The target was small ribosomal subunit protein bS20 from Verrucomicrobiota: MMPNTKSAERRVRSTERRRLRNRRVTGKLRRIEKQFRALVTAGKKAEAAAALVEVTSAYAKAAKSGIVHARTADRKKSRLALSVNRIK

The starting nanobody, numbered sequentially along its chain, was: EVQLVESGGGLVQAGGSLRLSCAASGFIPSIYEMDWYRQAPGKQRVVVASITSDGITEYSNSVKGRFTISRDNAKNTVYLQMNSLKPEDTAVYYCAALQFLDDSRISDYWGQGTQVTVSS

This is the structural model for those sequences.
């Protein structure tokens, strides 16, 4: 009997599920941050401010899931908010 | 683990130029963003420029038009071209990188900093 084989199979499946979940979260984060940055670059302050809400939520979700350290997420949120405020 | 090494700092007269480099070493398949921060004596560390892997750049108002951030993905190096330097630009400049890891986590890394001194 090979009890370690069953345990190893569970760990592989658990690791893969975590990796796929993390990829979904970070993929969304990349897309919405890219969209946000394009709005800032275009000087579209109202649209960038609306997009900031979504990007901020995505960083908070990533931090809750352990994908990014909370301190790093807070720094990013603060910087992105400042970039909106710099739009004239 | 990613290691960042800044270089190119030094003493320069006002109106002059410097080019800072930040070379990333270690495993680096997907650094998403690289930034330059600076910290003047007695002040908080603040971002001055950033560039994403897609080439999107952003600058603080204090350096916009004078500084240019660029990236050489083949060398995993980011540069900060600093023109029309002012004494107010005197600071320790830090490179930072944001990386997506193989398991899709996000990690950040910081260099040790390089001193830039602009004399009047």

Every structure and every change in binding described here was predicted by computation, and none was measured.

The first step was Y32→K, in the binder's CDR1, and it ranked far worse than the starting design. The tyrosine had rested against target E33, and with lysine there the nanobody could no longer be placed reliably on the target. Lysine might seem a natural partner for a glutamate, but target R30 was also close and may have repelled it. The starting design remained the template, meaning the best design so far, on which the next mutation was made.

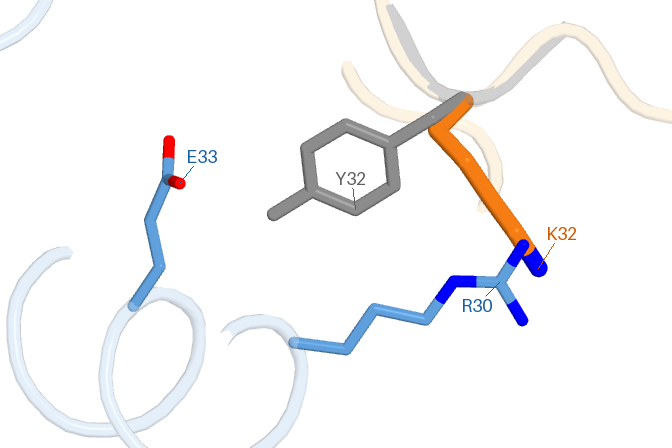
Y32→K laid onto the template's pose, with the old side chain in gray, the new one in orange, and target R30 and E33 in blue. Throughout, dashed lines are the polar contacts of just the one model drawn; the text follows the consensus of the predictions, so the two can differ.

Next came F100→W, in CDR3, which ranked far worse than the template. The phenylalanine had sat against target T26 and R30, whereas the tryptophan variant yielded no trustworthy model of the complex. Both side chains are aromatic, so the likely difficulty was shape, with the larger double ring fitting poorly against this stretch of helix.

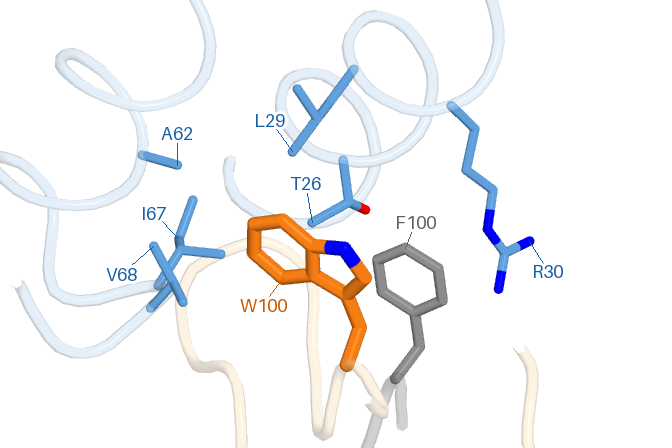
F100→W on the template's pose, among target T26, L29, R30, A62, I67 and V68.

In CDR2, S50→Y also ranked much worse. The small serine had only grazed target R37 and R79, and once it became tyrosine, the binder's position was uncertain. A plausible reading was that the space beside those arginines could not take a bulky ring. Serine stayed.

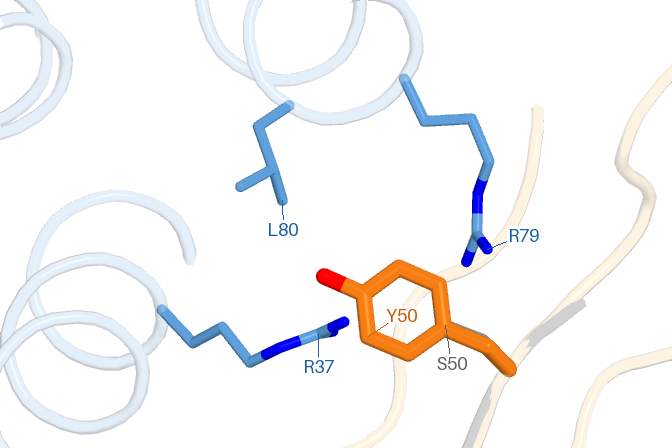
S50→Y on the template's pose, with target R37, R79 and L80.

With D108→N, in CDR3, the design ranked far worse. The aspartate had leaned on target T72, hydrogen-bonded to it, and formed a salt bridge with target R75. No dependable complex emerged with asparagine. Because asparagine has nearly the same shape and can still make hydrogen bonds, the result pointed to the negative charge as the important feature.

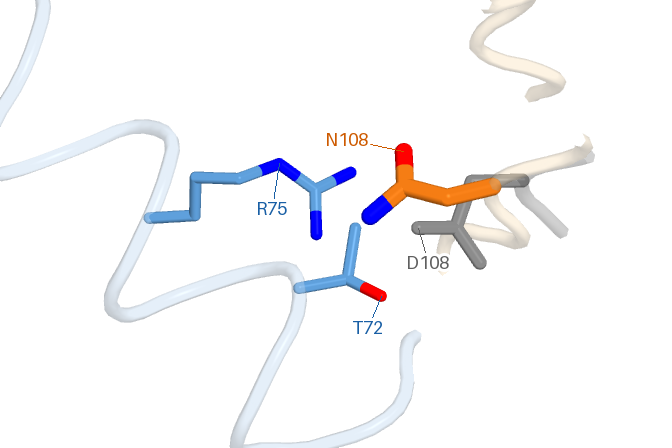
D108→N overlaid on the template's pose, beside target T72 and R75.

The following step, S30→G in CDR1, ranked better. The serine had made only glancing contact with target R30, and the glycine had no lasting contact with the target at all, so the contacts did not explain the gain. Glycine permits backbone angles that other residues find difficult, and it may have let the loop settle more comfortably. This variant became the template.

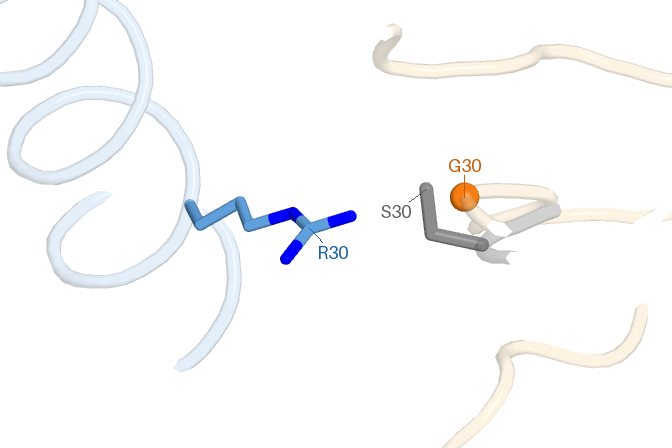
S30→G, shown with target R30.

On that template, D54→K in CDR2 ranked far worse. The aspartate had formed a salt bridge with target K34, and the variant had no convincing placement on the target. Reversing the charge would have set lysine against lysine, probably turning an attraction into a repulsion. The mutation was dropped.

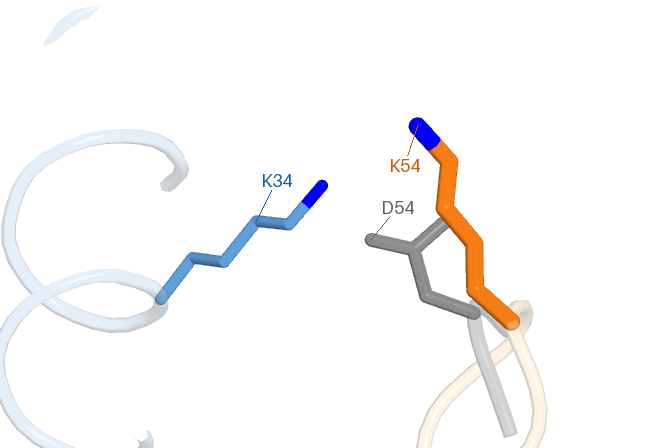
D54→K on the template's pose, next to target K34.

Back in CDR1, Y32→E ranked better. In the template, the tyrosine lay against target R30 and E33. The glutamate gave up the contact with target E33, but stayed against R30 and added a salt bridge to it. Elsewhere, binder E58 came to rest on target R86, while binder I56 lost its packing against target R37. Taken with the earlier lysine result, this suggested that position 32 responded mainly to the positive charge of target R30. The new template carried both G30 and E32.

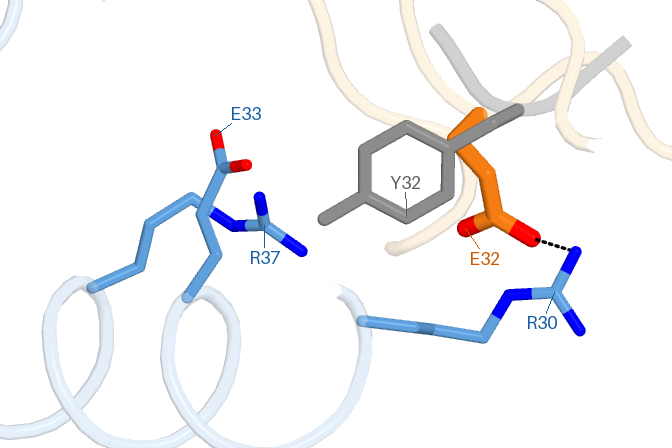
Y32→E, with target R30, E33 and R37.

The CDR3 mutation F100→L ranked much worse than that template. The phenylalanine had still been packed against target T26 and R30, and leucine left the arrangement of the complex unresolved. Hydrophobic character alone was apparently not enough. A smaller, branched side chain probably could not reproduce the fit of the flat ring.

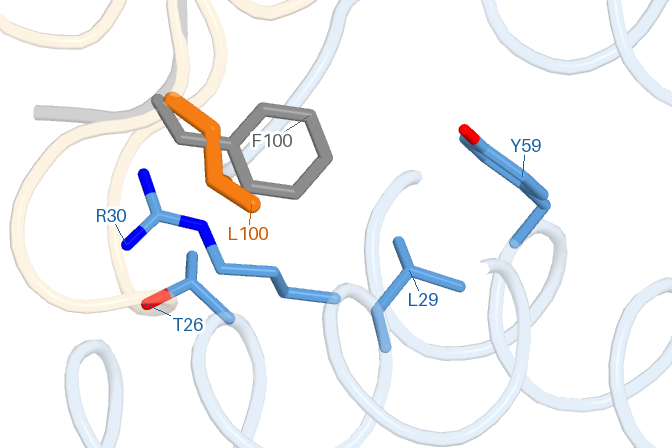
F100→L on the template's pose, near target T26, L29, R30 and Y59.

After S50→D, in CDR2, the design ranked about the same. In this template the serine hydrogen-bonded to target R79. The aspartate lay against that arginine and made salt bridges with both it and target R37. Those contacts looked richer, but the cost of stripping water from a charged group may have cancelled their benefit. Unlike tyrosine, this small residue was tolerated, although the template kept its serine.

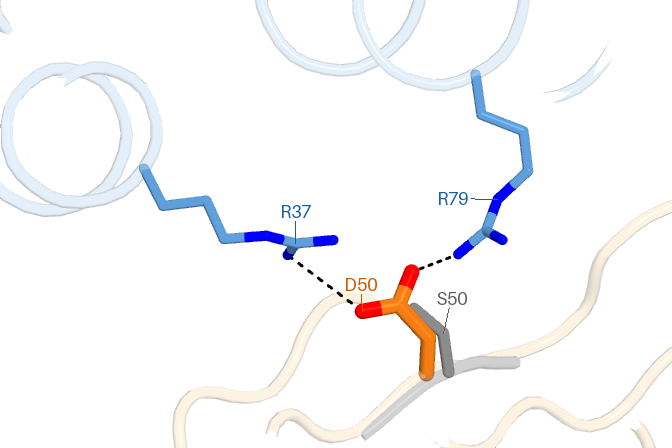
S50→D, with target R37 and R79.

Then D108→R was tried in CDR3, and it ranked far worse. It removed the carboxylate that had engaged target T72 and R75, and no reliable bound structure was predicted. Even neutral asparagine had fared badly here, so losing the negative charge may have been enough. A long, positive side chain facing target R75 would presumably have added repulsion and crowding.

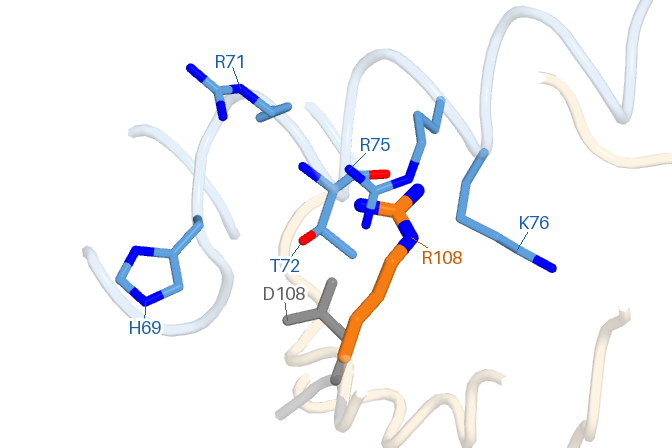
D108→R on the template's pose, among target H69, R71, T72, R75 and K76.

Nearby in CDR3, I106→Y ranked far worse as well. The isoleucine had nestled against T26 on a target helix and I67 and V68 on a target loop, while its backbone hydrogen-bonded to the backbone of I67. The tyrosine model was too uncertain for its contacts to be read. The larger ring, with its polar tip, may have fitted this nonpolar patch badly and disturbed the backbone pairing.

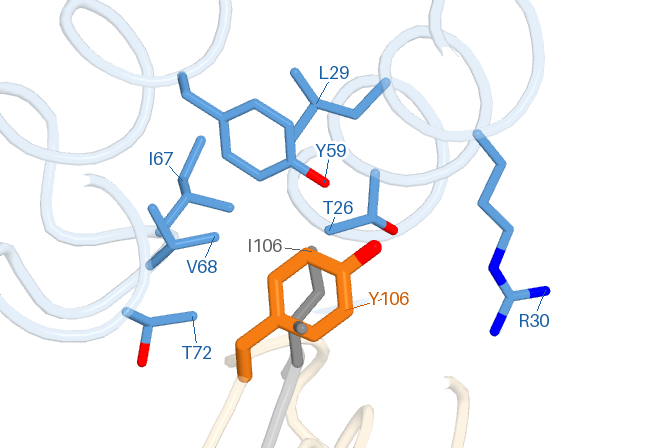
I106→Y, with target T26, L29, R30, Y59, I67, V68 and T72.

In the binder's CDR1, E33→D ranked much worse. The glutamate had made salt bridges with target K76 and R79, despite sitting near the like charge of the target's own E33. With aspartate, the binder found no well-defined position. The charge was unchanged and the side chain was just one carbon shorter, which suggested that reach mattered for holding those positive partners.

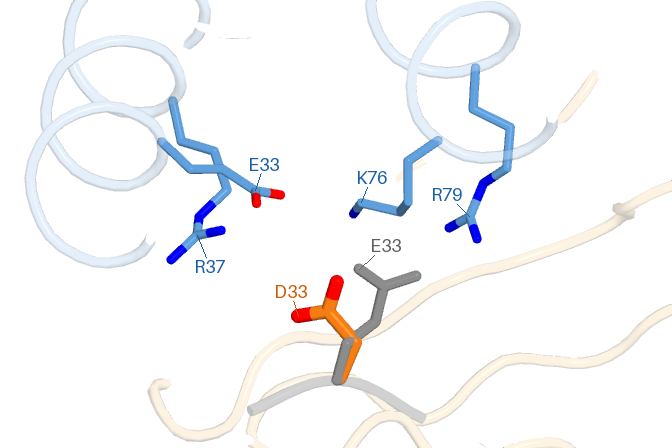
Binder E33→D on the template's pose, with target E33, R37, K76 and R79.

When F100→Y was made in CDR3, the design ranked far worse. Phenylalanine's packing against target T26 and R30 gave way to a complex that could not be modelled with confidence. The only addition was a hydroxyl group, which may have lacked room or a hydrogen-bonding partner. Together with tryptophan and leucine, it implied a site closely matched to a plain phenyl ring.

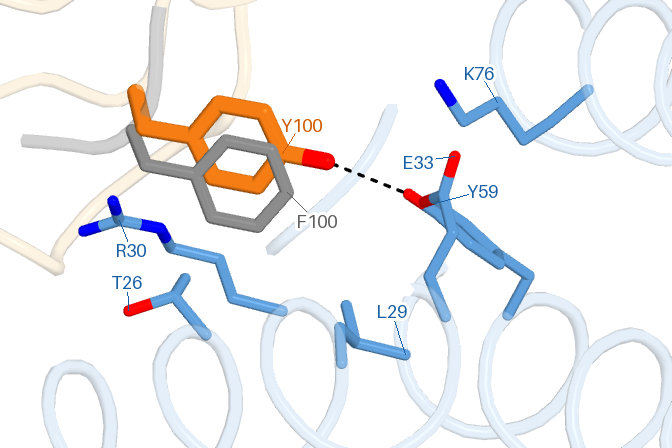
F100→Y, among target T26, L29, R30, E33, Y59 and K76.

Further along CDR3, S104→G ranked better. The template's serine had brushed target N22 and I67. The glycine stayed lightly in touch with both and also came close to target R23 and T26. Such faint contacts hardly accounted for the improvement, though losing the side chain may have let the loop turn more easily or lie nearer the helix. G104 joined G30 and E32 in the template.

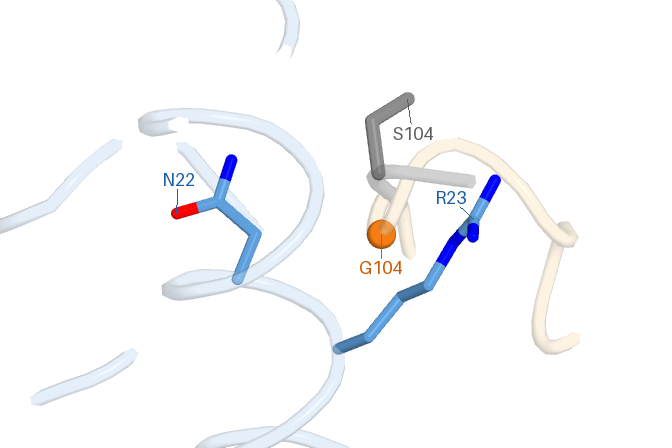
S104→G, beside target N22 and R23.

At the neighboring CDR3 position, R105→L left the ranking essentially unchanged. The arginine had only skimmed target I67, whereas the leucine packed against it. Pairing two hydrophobic side chains made chemical sense, but it brought no clear gain in predicted binding, perhaps because this position contributed little with either residue. Arginine was retained.

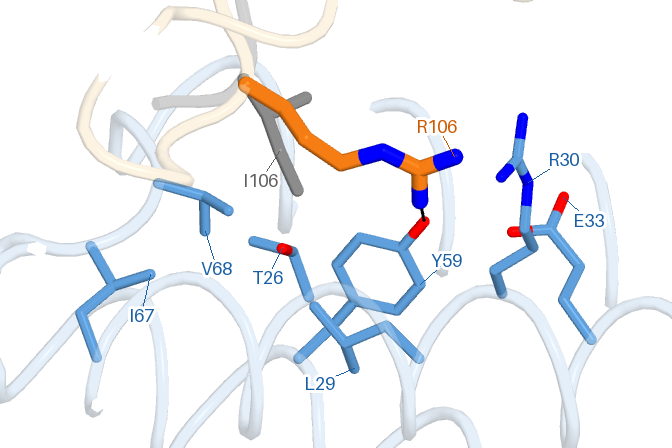
I106→R, with target T26, L29, R30, E33, Y59, I67 and V68.



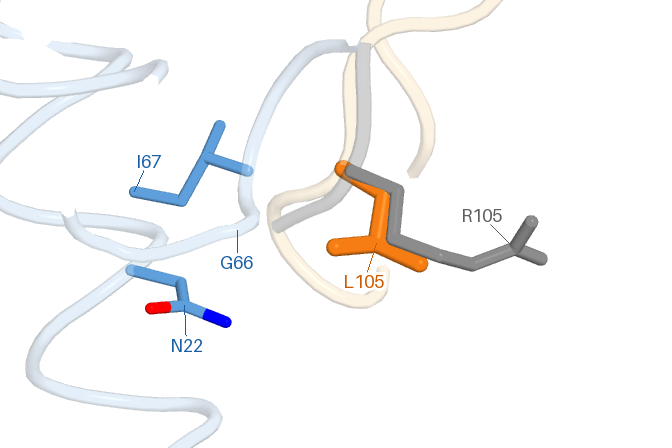
R105→L, with target N22, G66 and I67.

The step just before R105→L, made on the same template, was I106→R in CDR3, and it ranked far worse. The isoleucine's packing against target T26, I67 and V68 was replaced by no credible bound arrangement. Like tyrosine, arginine is larger and more polar than isoleucine, and it probably did not suit this nonpolar patch. Isoleucine stayed.

The best design overall carried S30→G, Y32→E and S104→G. It ranked far better than the start, and its interface was predicted with confidence. Its sequence was: EVQLVESGGGLVQAGGSLRLSCAASGFIPGIEEMDWYRQAPGKQRVVVASITSDGITEYSNSVKGRFTISRDNAKNTVYLQMNSLKPEDTAVYYCAALQFLDDGRISDYWGQGTQVTVSS

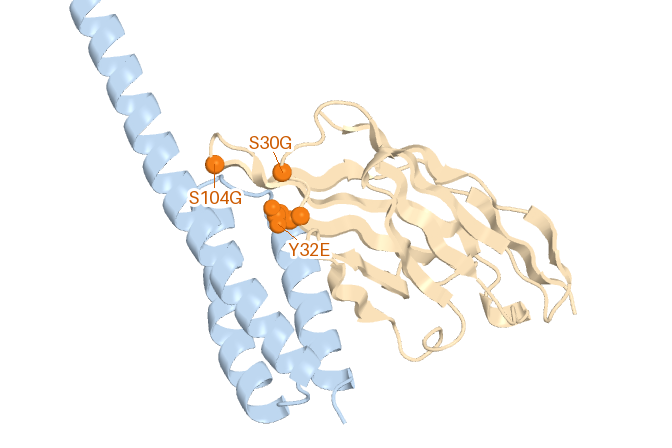
The whole final complex, with the target in pale blue, the binder in pale orange, and the side chains that differ from the start as orange spheres.

What the predictions favored against this target was, above all, well-placed negative charge facing its arginines and lysines. Binder E32 paired with target R30, binder E33 with target K76 and R79, and binder D108 with target R75. Binder D54 was also much preferred to lysine, although its bridge to target K34 was not among the final contacts. In the model, binder D35 and E58 added salt bridges to target R79 and R86, and framework residues Y37, V47 and W110 lay against target R75 or R79, but none of these was varied.

The predictions also favored a close nonpolar fit in CDR3, with phenylalanine at binder position 100 against target T26, L29 and R30, and isoleucine at 106 against target T26, I67 and V68. Glycine was preferred to serine at binder positions 30 and 104, while aspartate at 50 and leucine at 105 added contacts without improving the rank. For predicted binding, the binder changes to avoid were positive charge at 32, 54 or 108, loss of the charge at 108, a shorter acid at 33, a bulky ring at 50, a large polar residue at 106, and even close substitutes for the phenylalanine at 100.